Researcher: I'll start with the two sequences. The target is a RidA family protein from Streptomyces, and the sequence may cover only one domain of it.

Target sequence: MTQKITRINPEHLHKTPGYHHITVVEAGRTAHLAGQCPLDRNGDLVGAGSLEKQIDQVVANAVTALAAVGAGPHHVVRSVIYVVSDQRELLAAAWRRLTESELGPAFTTASTLLGVAQLGFPGQLVEVDLTAALPD

The binder is an 81-residue minibinder, and it starts like this.

Starting binder sequence: GEPLDNASKEELRKILEKARDEYGFRAVLVGPGRDPEHPYMVNIWEIGKGDEWFEYNMPEEVVEKLLEVLKEFPEFKVWVR

Co-folded model of the target and the binder:
Amino acid sequence: MTQKITRINPEHLHKTPGYHHITVVEAGRTAHLAGQCPLDRNGDLVGAGSLEKQIDQVVANAVTALAAVGAGPHHVVRSVIYVVSDQRELLAAAWRRLTESELGPAFTTASTLLGVAQLGFPGQLVEVDLTAALPD
Amino acid sequence: GEPLDNASKEELRKILEKARDEYGFRAVLVGPGRDPEHPYMVNIWEIGKGDEWFEYNMPEEVVEKLLEVLKEFPEFKVWVR
Repeated sequence: MTQKITRINPEHLHKTPGYHHITVVEAGRTAHLAGQCPLDRNGDLVGAGSLEKQIDQVVANAVTALAAVGAGPHHVVRSVIYVVSDQRELLAAAWRRLTESELGPAFTTASTLLGVAQLGFPGQLVEVDLTAALPD
Repeated sequence: GEPLDNASKEELRKILEKARDEYGFRAVLVGPGRDPEHPYMVNIWEIGKGDEWFEYNMPEEVVEKLLEVLKEFPEFKVWVR
């Protein structure tokens, strides 16, 4: 039986660009994904120098990881997006590309978008950290 | 995710018309399922939203019909994983 997922935006909090301030998840199995990086199956960076190509690889990797536990993007209840940039315009572009991708439903629950100085792999510009409520 | 066995192309067309016309949905993900009798989990939703969606568990032959019928709906963005 799939966990019930409830998205809440209280009227007294600001209007959001697609995410929800609160996501409530009923008891059940939860998958905590490791941060998904723009690496191929051999561990090589895909899209060096290109935020867009790196986002596309992260999206593919995230869908693959979710599928391994029988889940999809609509089962994601928490996401954190890390972008190597101090430019708000690049953060906005990343948000747009992620929300318009097949992973887009993942960013309609509780979500955080951060610019950071560095990520862990050489040349890495983006990482997405997901938590999913598993279907049964 | 509800199982969708033996759906005809006409039934799938009606599902897509309802998704499009009543819900404003424009996205389809044909993803892996975890049930051998329904190896695909198909989600239909509105791009930019995620609080309403259709979710079906489909056998391969229903997905094949769906992909053919989706050619009649170029307004849908379709991912096959």

Which part of the target does it address?

Modeller: Mostly a helical surface of the target, around Val59 to Val69, His74, His75, Thr99, Glu100 and Pro105, with Arg7 on a strand and Gly70, Ser101, Glu102 and Thr108 in loops. It mixes small greasy residues, two histidines and acidic Glu102. The binder covers it with strands and loops. Every structure and every outcome we discuss is computed; none has been measured.

Researcher: Then take each change against the running best, which for now is the starting design. What would you expect from R34E, N43V, G50E and K77P together?

Modeller: Expect far weaker binding, by the predictions; the starting design stays the running best. Before the changes, binder Arg34 packs against the target's Gly70 and its side chain hydrogen-bonds to the backbone of Asp136, Asn43 hydrogen-bonds to His74, and the backbone of Gly50 bonds to Arg7. Lys77 makes only slight contact with Glu100. Afterwards the model can't place the binder reliably, so there are no new contacts to read. Proline often disrupts strands, which makes K77P one suspect, but four changes came together and none can be singled out.

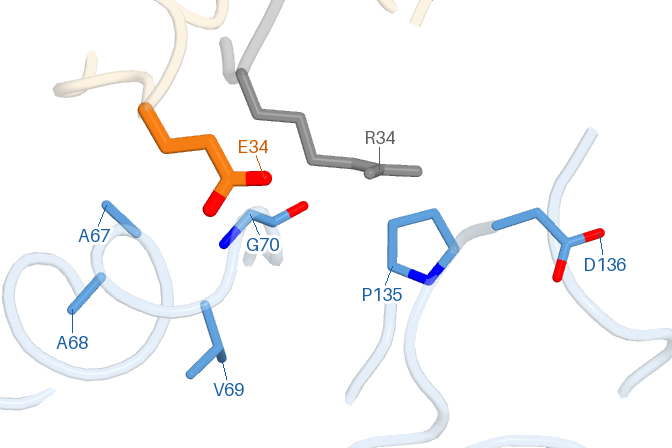
Close-up of R34E, with the old side chain in gray, the new one in orange and target residues Ala67 to Gly70, Pro135 and Asp136 in blue. Dashes in these pictures mark polar contacts in a single prediction; the text follows the consensus of the predictions, so the two can differ.

Researcher: Next is Trp45, on the binder's second strand. Does W45Y help or hurt?

Modeller: It hurts, according to the prediction, and the running best is unchanged. Trp45 packs on the target's His74, Glu102 and Pro105. Tyr45 keeps His74 and Pro105 and adds a side-chain hydrogen bond to the backbone of Glu102. Nearby, though, binder Asn43 loses its contacts with His74, and Glu55 loses its hydrogen bond to His75. The likely reason is that the smaller ring fills this spot less well.

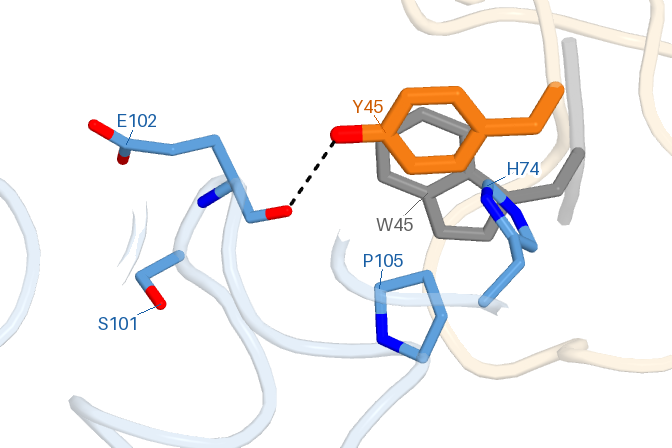
Close-up of W45Y beside the target's His74, Ser101, Glu102 and Pro105.

Researcher: Gly31 sits on the first strand. Should I expect G31L to boost binding?

Modeller: Yes, a boost is predicted, and this design becomes the running best. Gly31 has no steady contact with the target, while Leu31 packs on its Val63. Binder Pro32 loses its packing on Ala67 and Asn43 its hydrogen bond to His74, yet the design still comes out ahead. A plausible reason is that a greasy side chain now covers a greasy patch that glycine left bare.

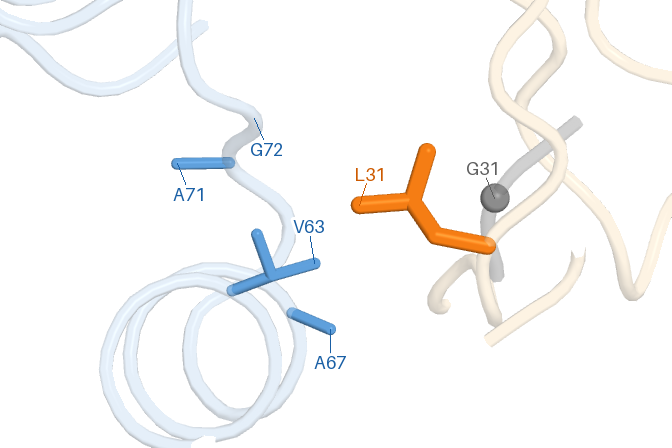
Close-up of G31L beside the target's Val63, Ala67, Ala71 and Gly72.

Researcher: Now the last residue, Arg81, in a loop. With R81Y, would the binder hold the target more firmly?

Modeller: More firmly, the model predicts, so R81Y is carried forward. Arg81 packs on the target's Val63 and forms a salt bridge with Glu102. Tyr81 gives up the salt bridge but hydrogen-bonds to Glu102, and it packs on Ala60, Val63 and Glu102. Tyrosine probably suits the spot because its ring can cover nonpolar surface while its hydroxyl still serves the acid.

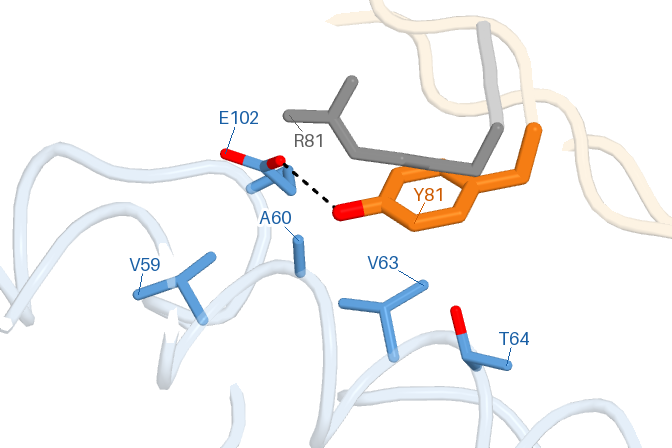
Close-up of R81Y beside the target's Val59, Ala60, Val63, Thr64 and Glu102.

Researcher: How should D51E, in the loop after the second strand, be ranked against the running best?

Modeller: About level with it in predicted binding, so it isn't adopted. Asp51 packs on the target's Arg7. Glu51 does the same and also packs on and hydrogen-bonds to His20. The acid is kept and reaches further, but the added contact seems to bring no predicted gain.

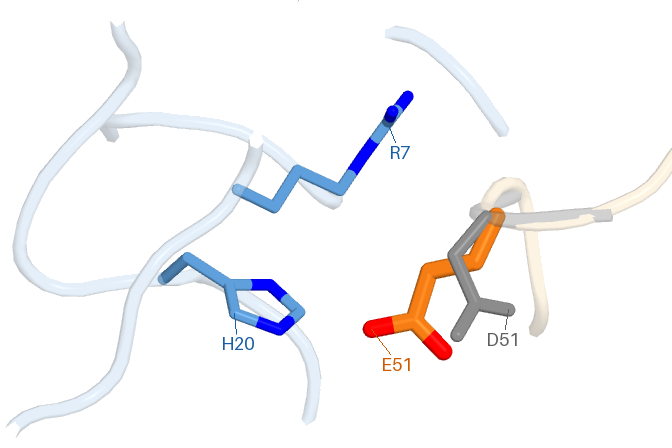
Close-up of D51E beside the target's Arg7 and His20.

Researcher: What would you expect of W79N, on the fourth strand?

Modeller: Weaker binding, as predicted, and the running best stays. Trp79 packs on the target's Ser101 and Glu102 and hydrogen-bonds to Glu102. Asn79 keeps only the packing on Glu102. Binder Asn43 regains its hydrogen bond to His74, which doesn't make up the difference. Asparagine is probably too small to replace the broad indole.

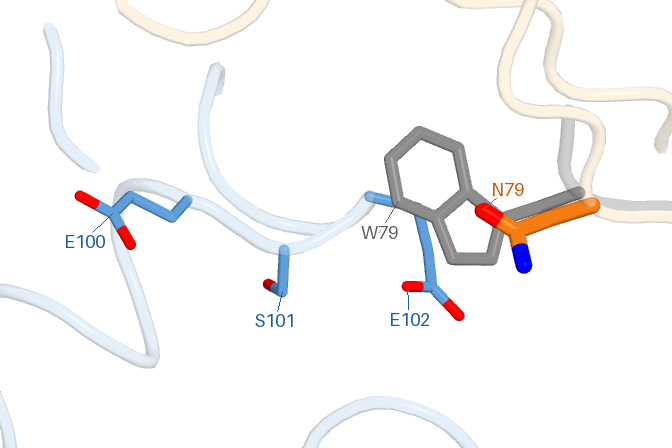
Close-up of W79N beside the target's Glu100, Ser101 and Glu102.

Researcher: Do E2I, G50P, W53Y and W79F, made together, help or hurt?

Modeller: They hurt, in the model's estimate, and the running best is kept. Neither Glu2 nor Ile2 has a steady contact with the target. The backbone hydrogen bond at position 50 moves from the target's Arg7 to His74, and Pro50 packs on Pro105 and Thr108. Tyr53 packs on His74 as Trp53 did. Phe79 keeps Glu102 but loses Ser101 and the hydrogen bond. Phenylalanine has no polar group to make that bond, a possible factor, though the set can't be untangled.

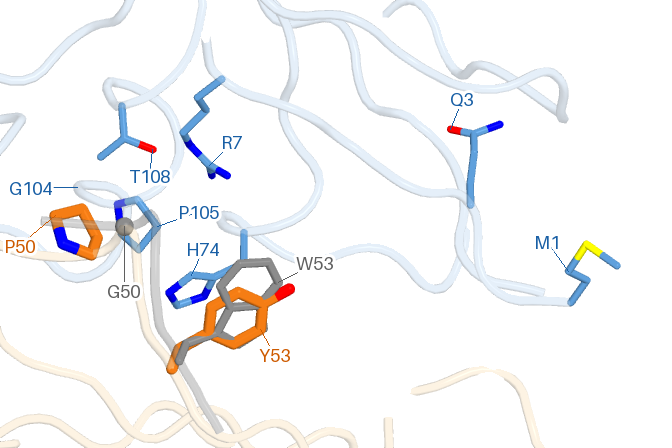
Close-up of G50P and W53Y beside target residues including Arg7, His74, Pro105 and Thr108.

Researcher: Glu55 is on the third strand. Should I expect E55L to boost binding?

Modeller: No, expect a steep decline, if the prediction holds; the running best stands. Glu55 hydrogen-bonds to the target's His75. With Leu55 there is no dependable placement of the binder, so its contacts can't be compared. Leucine can't form that hydrogen bond, which may be the cause.

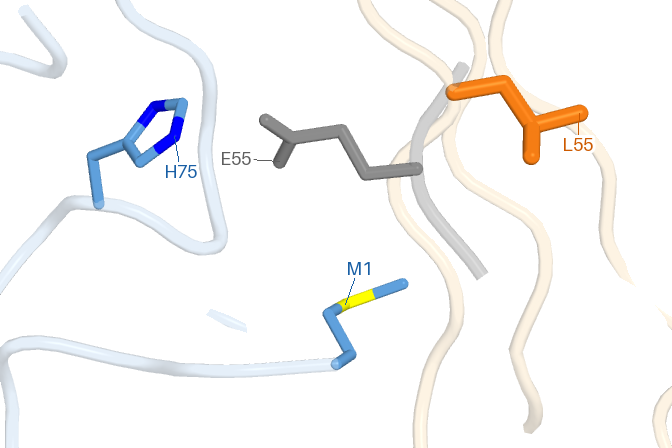
Close-up of E55L, modelled onto the earlier design's pose, beside the target's Met1 and His75.

Researcher: Back to position 81, now a tyrosine. Would Y81E make the binder hold on more firmly?

Modeller: Far less firmly, by the prediction, so Tyr81 remains. Glu81 still packs on the target's Val63 and Glu102 but loses Ala60 and the hydrogen bond to Glu102. Binder Trp79 loses its hydrogen bond to Glu102 as well. Two acids now sit close together, and their repulsion is the likely reason.

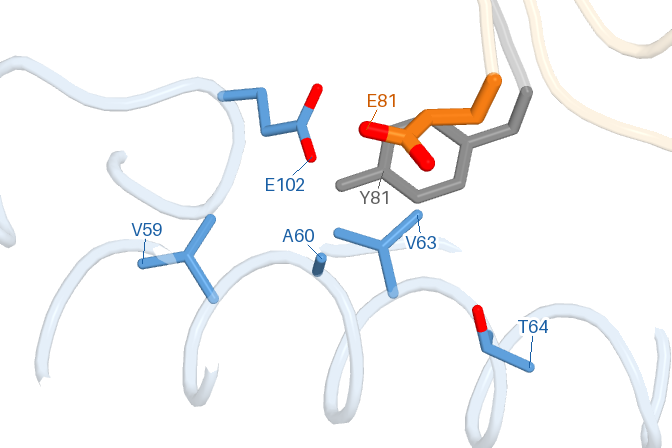
Close-up of Y81E beside the target's Val59, Ala60, Val63, Thr64 and Glu102.

Researcher: How would you rank M41L, I47V, E55G and Y81G, taken together, against the running best?

Modeller: Far below it in predicted binding; nothing is carried forward. Before the changes, Met41 packs on the target's Ala71 and His75, Ile47 on Glu100, and Glu55 and Tyr81 make the contacts already described. Afterwards the pose is too uncertain to read. Glycine has no side chain to offer at 55 or 81, which may contribute, but no single change can be blamed.

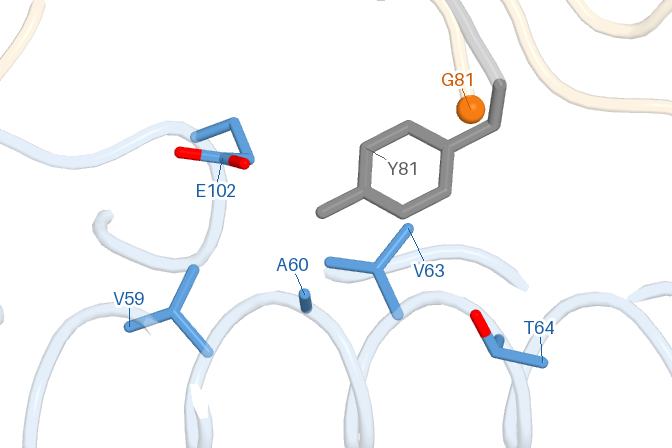
Close-up of Y81G, modelled onto the earlier design's pose, beside the target's Val59, Ala60, Val63, Thr64 and Glu102.

Researcher: What would you expect if Trp79 became histidine, W79H?

Modeller: Weaker binding, the model suggests, so Trp79 stays. His79 keeps both the packing on the target's Glu102 and the hydrogen bond to it, but loses Ser101. Binder Leu29 gains packing on Val63. As the hydrogen bond survives, the loss probably reflects the smaller ring.

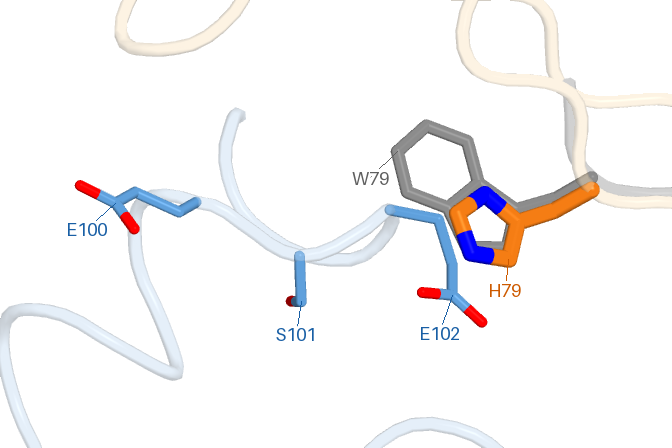
Close-up of W79H beside the target's Glu100, Ser101 and Glu102.

Researcher: And L31I, R34A, E55M and W79Y as a set: help or hurt?

Modeller: Hurt, on the prediction, and the running best holds. Ile31 touches the target as lightly as Leu31 does. Ala34 keeps only a slight contact with Gly70, where Arg34 packs on Val69 and Gly70. Met55 packs on His74 and His75 but has no hydrogen bond, and Tyr79 loses Ser101 and its bond to Glu102. Binder Asp51 gains Thr108 and Trp53 gains Arg7. Shorter or less polar side chains could explain the drop, but the shares are unknown.

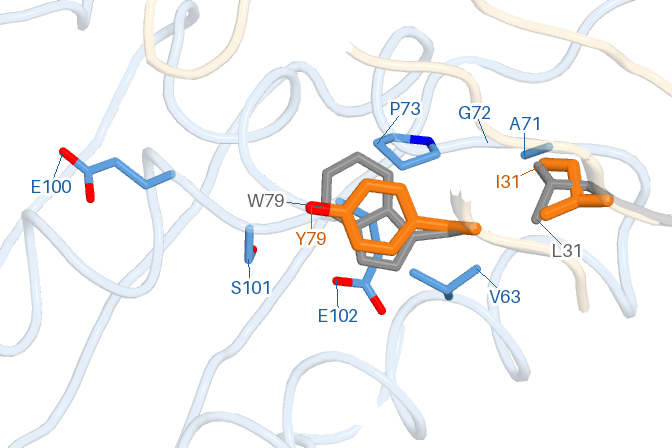
Close-up of L31I and W79Y beside target residues including Val63, Ala71, Ser101 and Glu102.

Researcher: Should I expect G24K, R34L, N43T and W53L together to boost binding?

Modeller: Yes, a boost is predicted, and all four enter the running best. Lys24, like Gly24, has no steady contact with the target. Leu34 packs on Val69 and Gly70 as Arg34 did, and Thr43 on His74 as Asn43 did. Leu53 keeps His74 and adds Pro105. Around them, binder Leu31 packs on Val63, Met41 on His74 and Asp51 on Thr108, while Leu29 loses Glu102 and Trp45 loses His74. Leu34 may suit the spot by removing a positive charge near the target's Arg29, but credit can't be divided among the four.

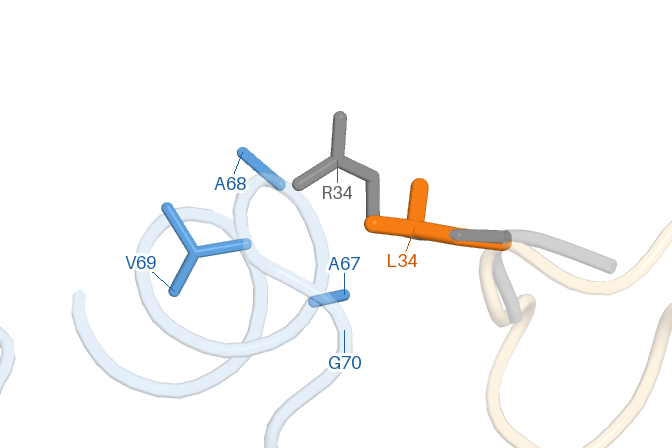
Close-up of R34L beside the target's Ala67, Ala68, Val69 and Gly70.

Researcher: Gly50 is in the loop after the second strand. Would G50F give a firmer hold than the new running best?

Modeller: No, a far looser one is predicted, and Gly50 stays. Gly50 only grazes the target's Pro105 and Thr108, whereas Phe50 packs on both. Binder Leu29, Pro32 and Met41 gain contacts with Glu102, Ala67 and Gly70, while Leu31 loses Ala67 and Met41 loses both histidines. This tally doesn't explain so large a drop. Perhaps the loop has no room for a bulky ring.

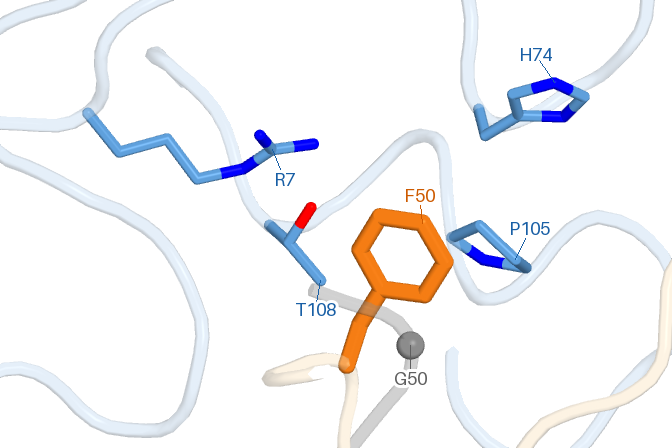
Close-up of G50F beside the target's Arg7, His74, Pro105 and Thr108.

Researcher: How does Y81E rank when it is made in this newer running best?

Modeller: Far below it, again as a prediction, so Tyr81 is kept. Glu81 still packs on the target's Val63 and Glu102, without Ala60 or the hydrogen bond. Elsewhere in the binder, Met41 loses His75, Leu53 loses Pro105 and Trp79 loses its bond to Glu102. Acid facing acid remains the likeliest reason.

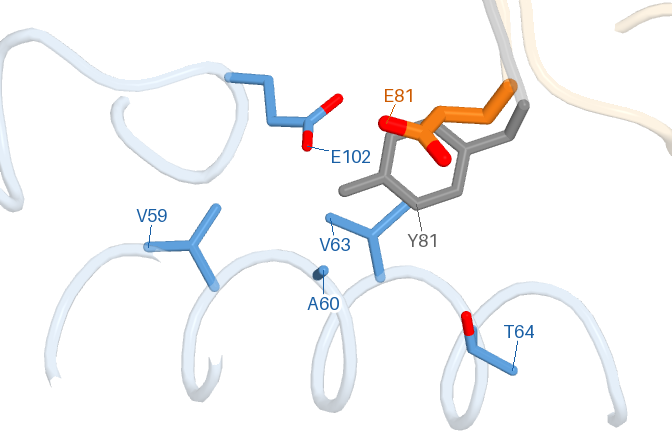
Close-up of Y81E in the newer design beside the target's Val59, Ala60, Val63, Thr64 and Glu102.

Researcher: What would you expect of D51S?

Modeller: Roughly unchanged binding, by the prediction, so the running best keeps Asp51. Ser51 packs on the target's Arg7 and Thr108, just as Asp51 does, and binder Leu29 gains Glu102. The negative charge is apparently not essential here.

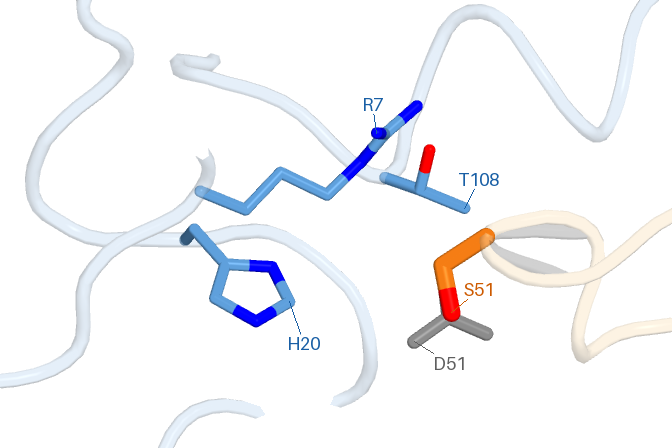
Close-up of D51S beside the target's Arg7, His20 and Thr108.

Researcher: Which design is best overall, then?

Modeller: The one carrying G31L, R81Y, G24K, R34L, N43T and W53L. It is predicted to bind far better than the start, with a confidently modelled interface.

Final binder sequence: GEPLDNASKEELRKILEKARDEYKFRAVLVLPGLDPEHPYMVTIWEIGKGDELFEYNMPEEVVEKLLEVLKEFPEFKVWVY

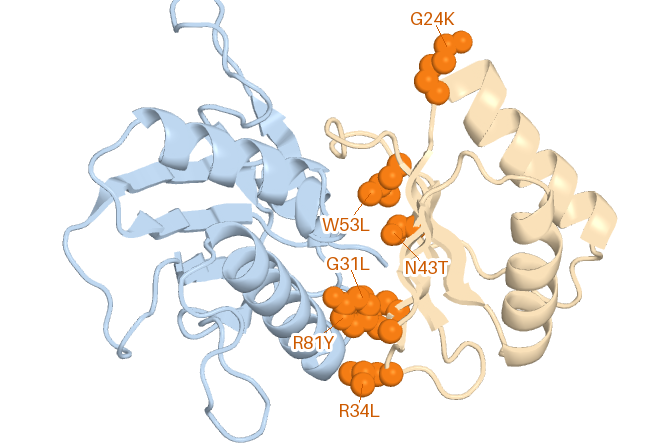
The whole final complex, target in pale blue and binder in pale orange, with the side chains that differ from the start as orange spheres.

Researcher: So what does this target want from a binder?

Modeller: The predictions favor a broad aromatic at two places near the target's Glu102. Position 79 wants tryptophan: asparagine and histidine each lower the prediction alone, and phenylalanine and tyrosine appear only in sets that fall. Position 81 wants tyrosine, which outdoes arginine, while glutamate fails badly both times. Trp45 is also better than tyrosine.

Along the target's greasy helix, leucine at 31 beats glycine. Leucines at 34 and 53 and threonine at 43 belong to a set that helps, so their separate worth is unproven. At 55, keep glutamate for the target's histidines: leucine alone is very costly, and glycine and methionine occur only in losing sets.

Position 51 is forgiving, since aspartate, glutamate and serine come out about equal. Position 50 is best left as glycine: phenylalanine is heavily penalized, and glutamate and proline appear only in sets that lose. Above all, avoid an acid at 81 beside Glu102, small replacements for Trp79 and bulk at 50. Whether any of these designs really binds remains unknown.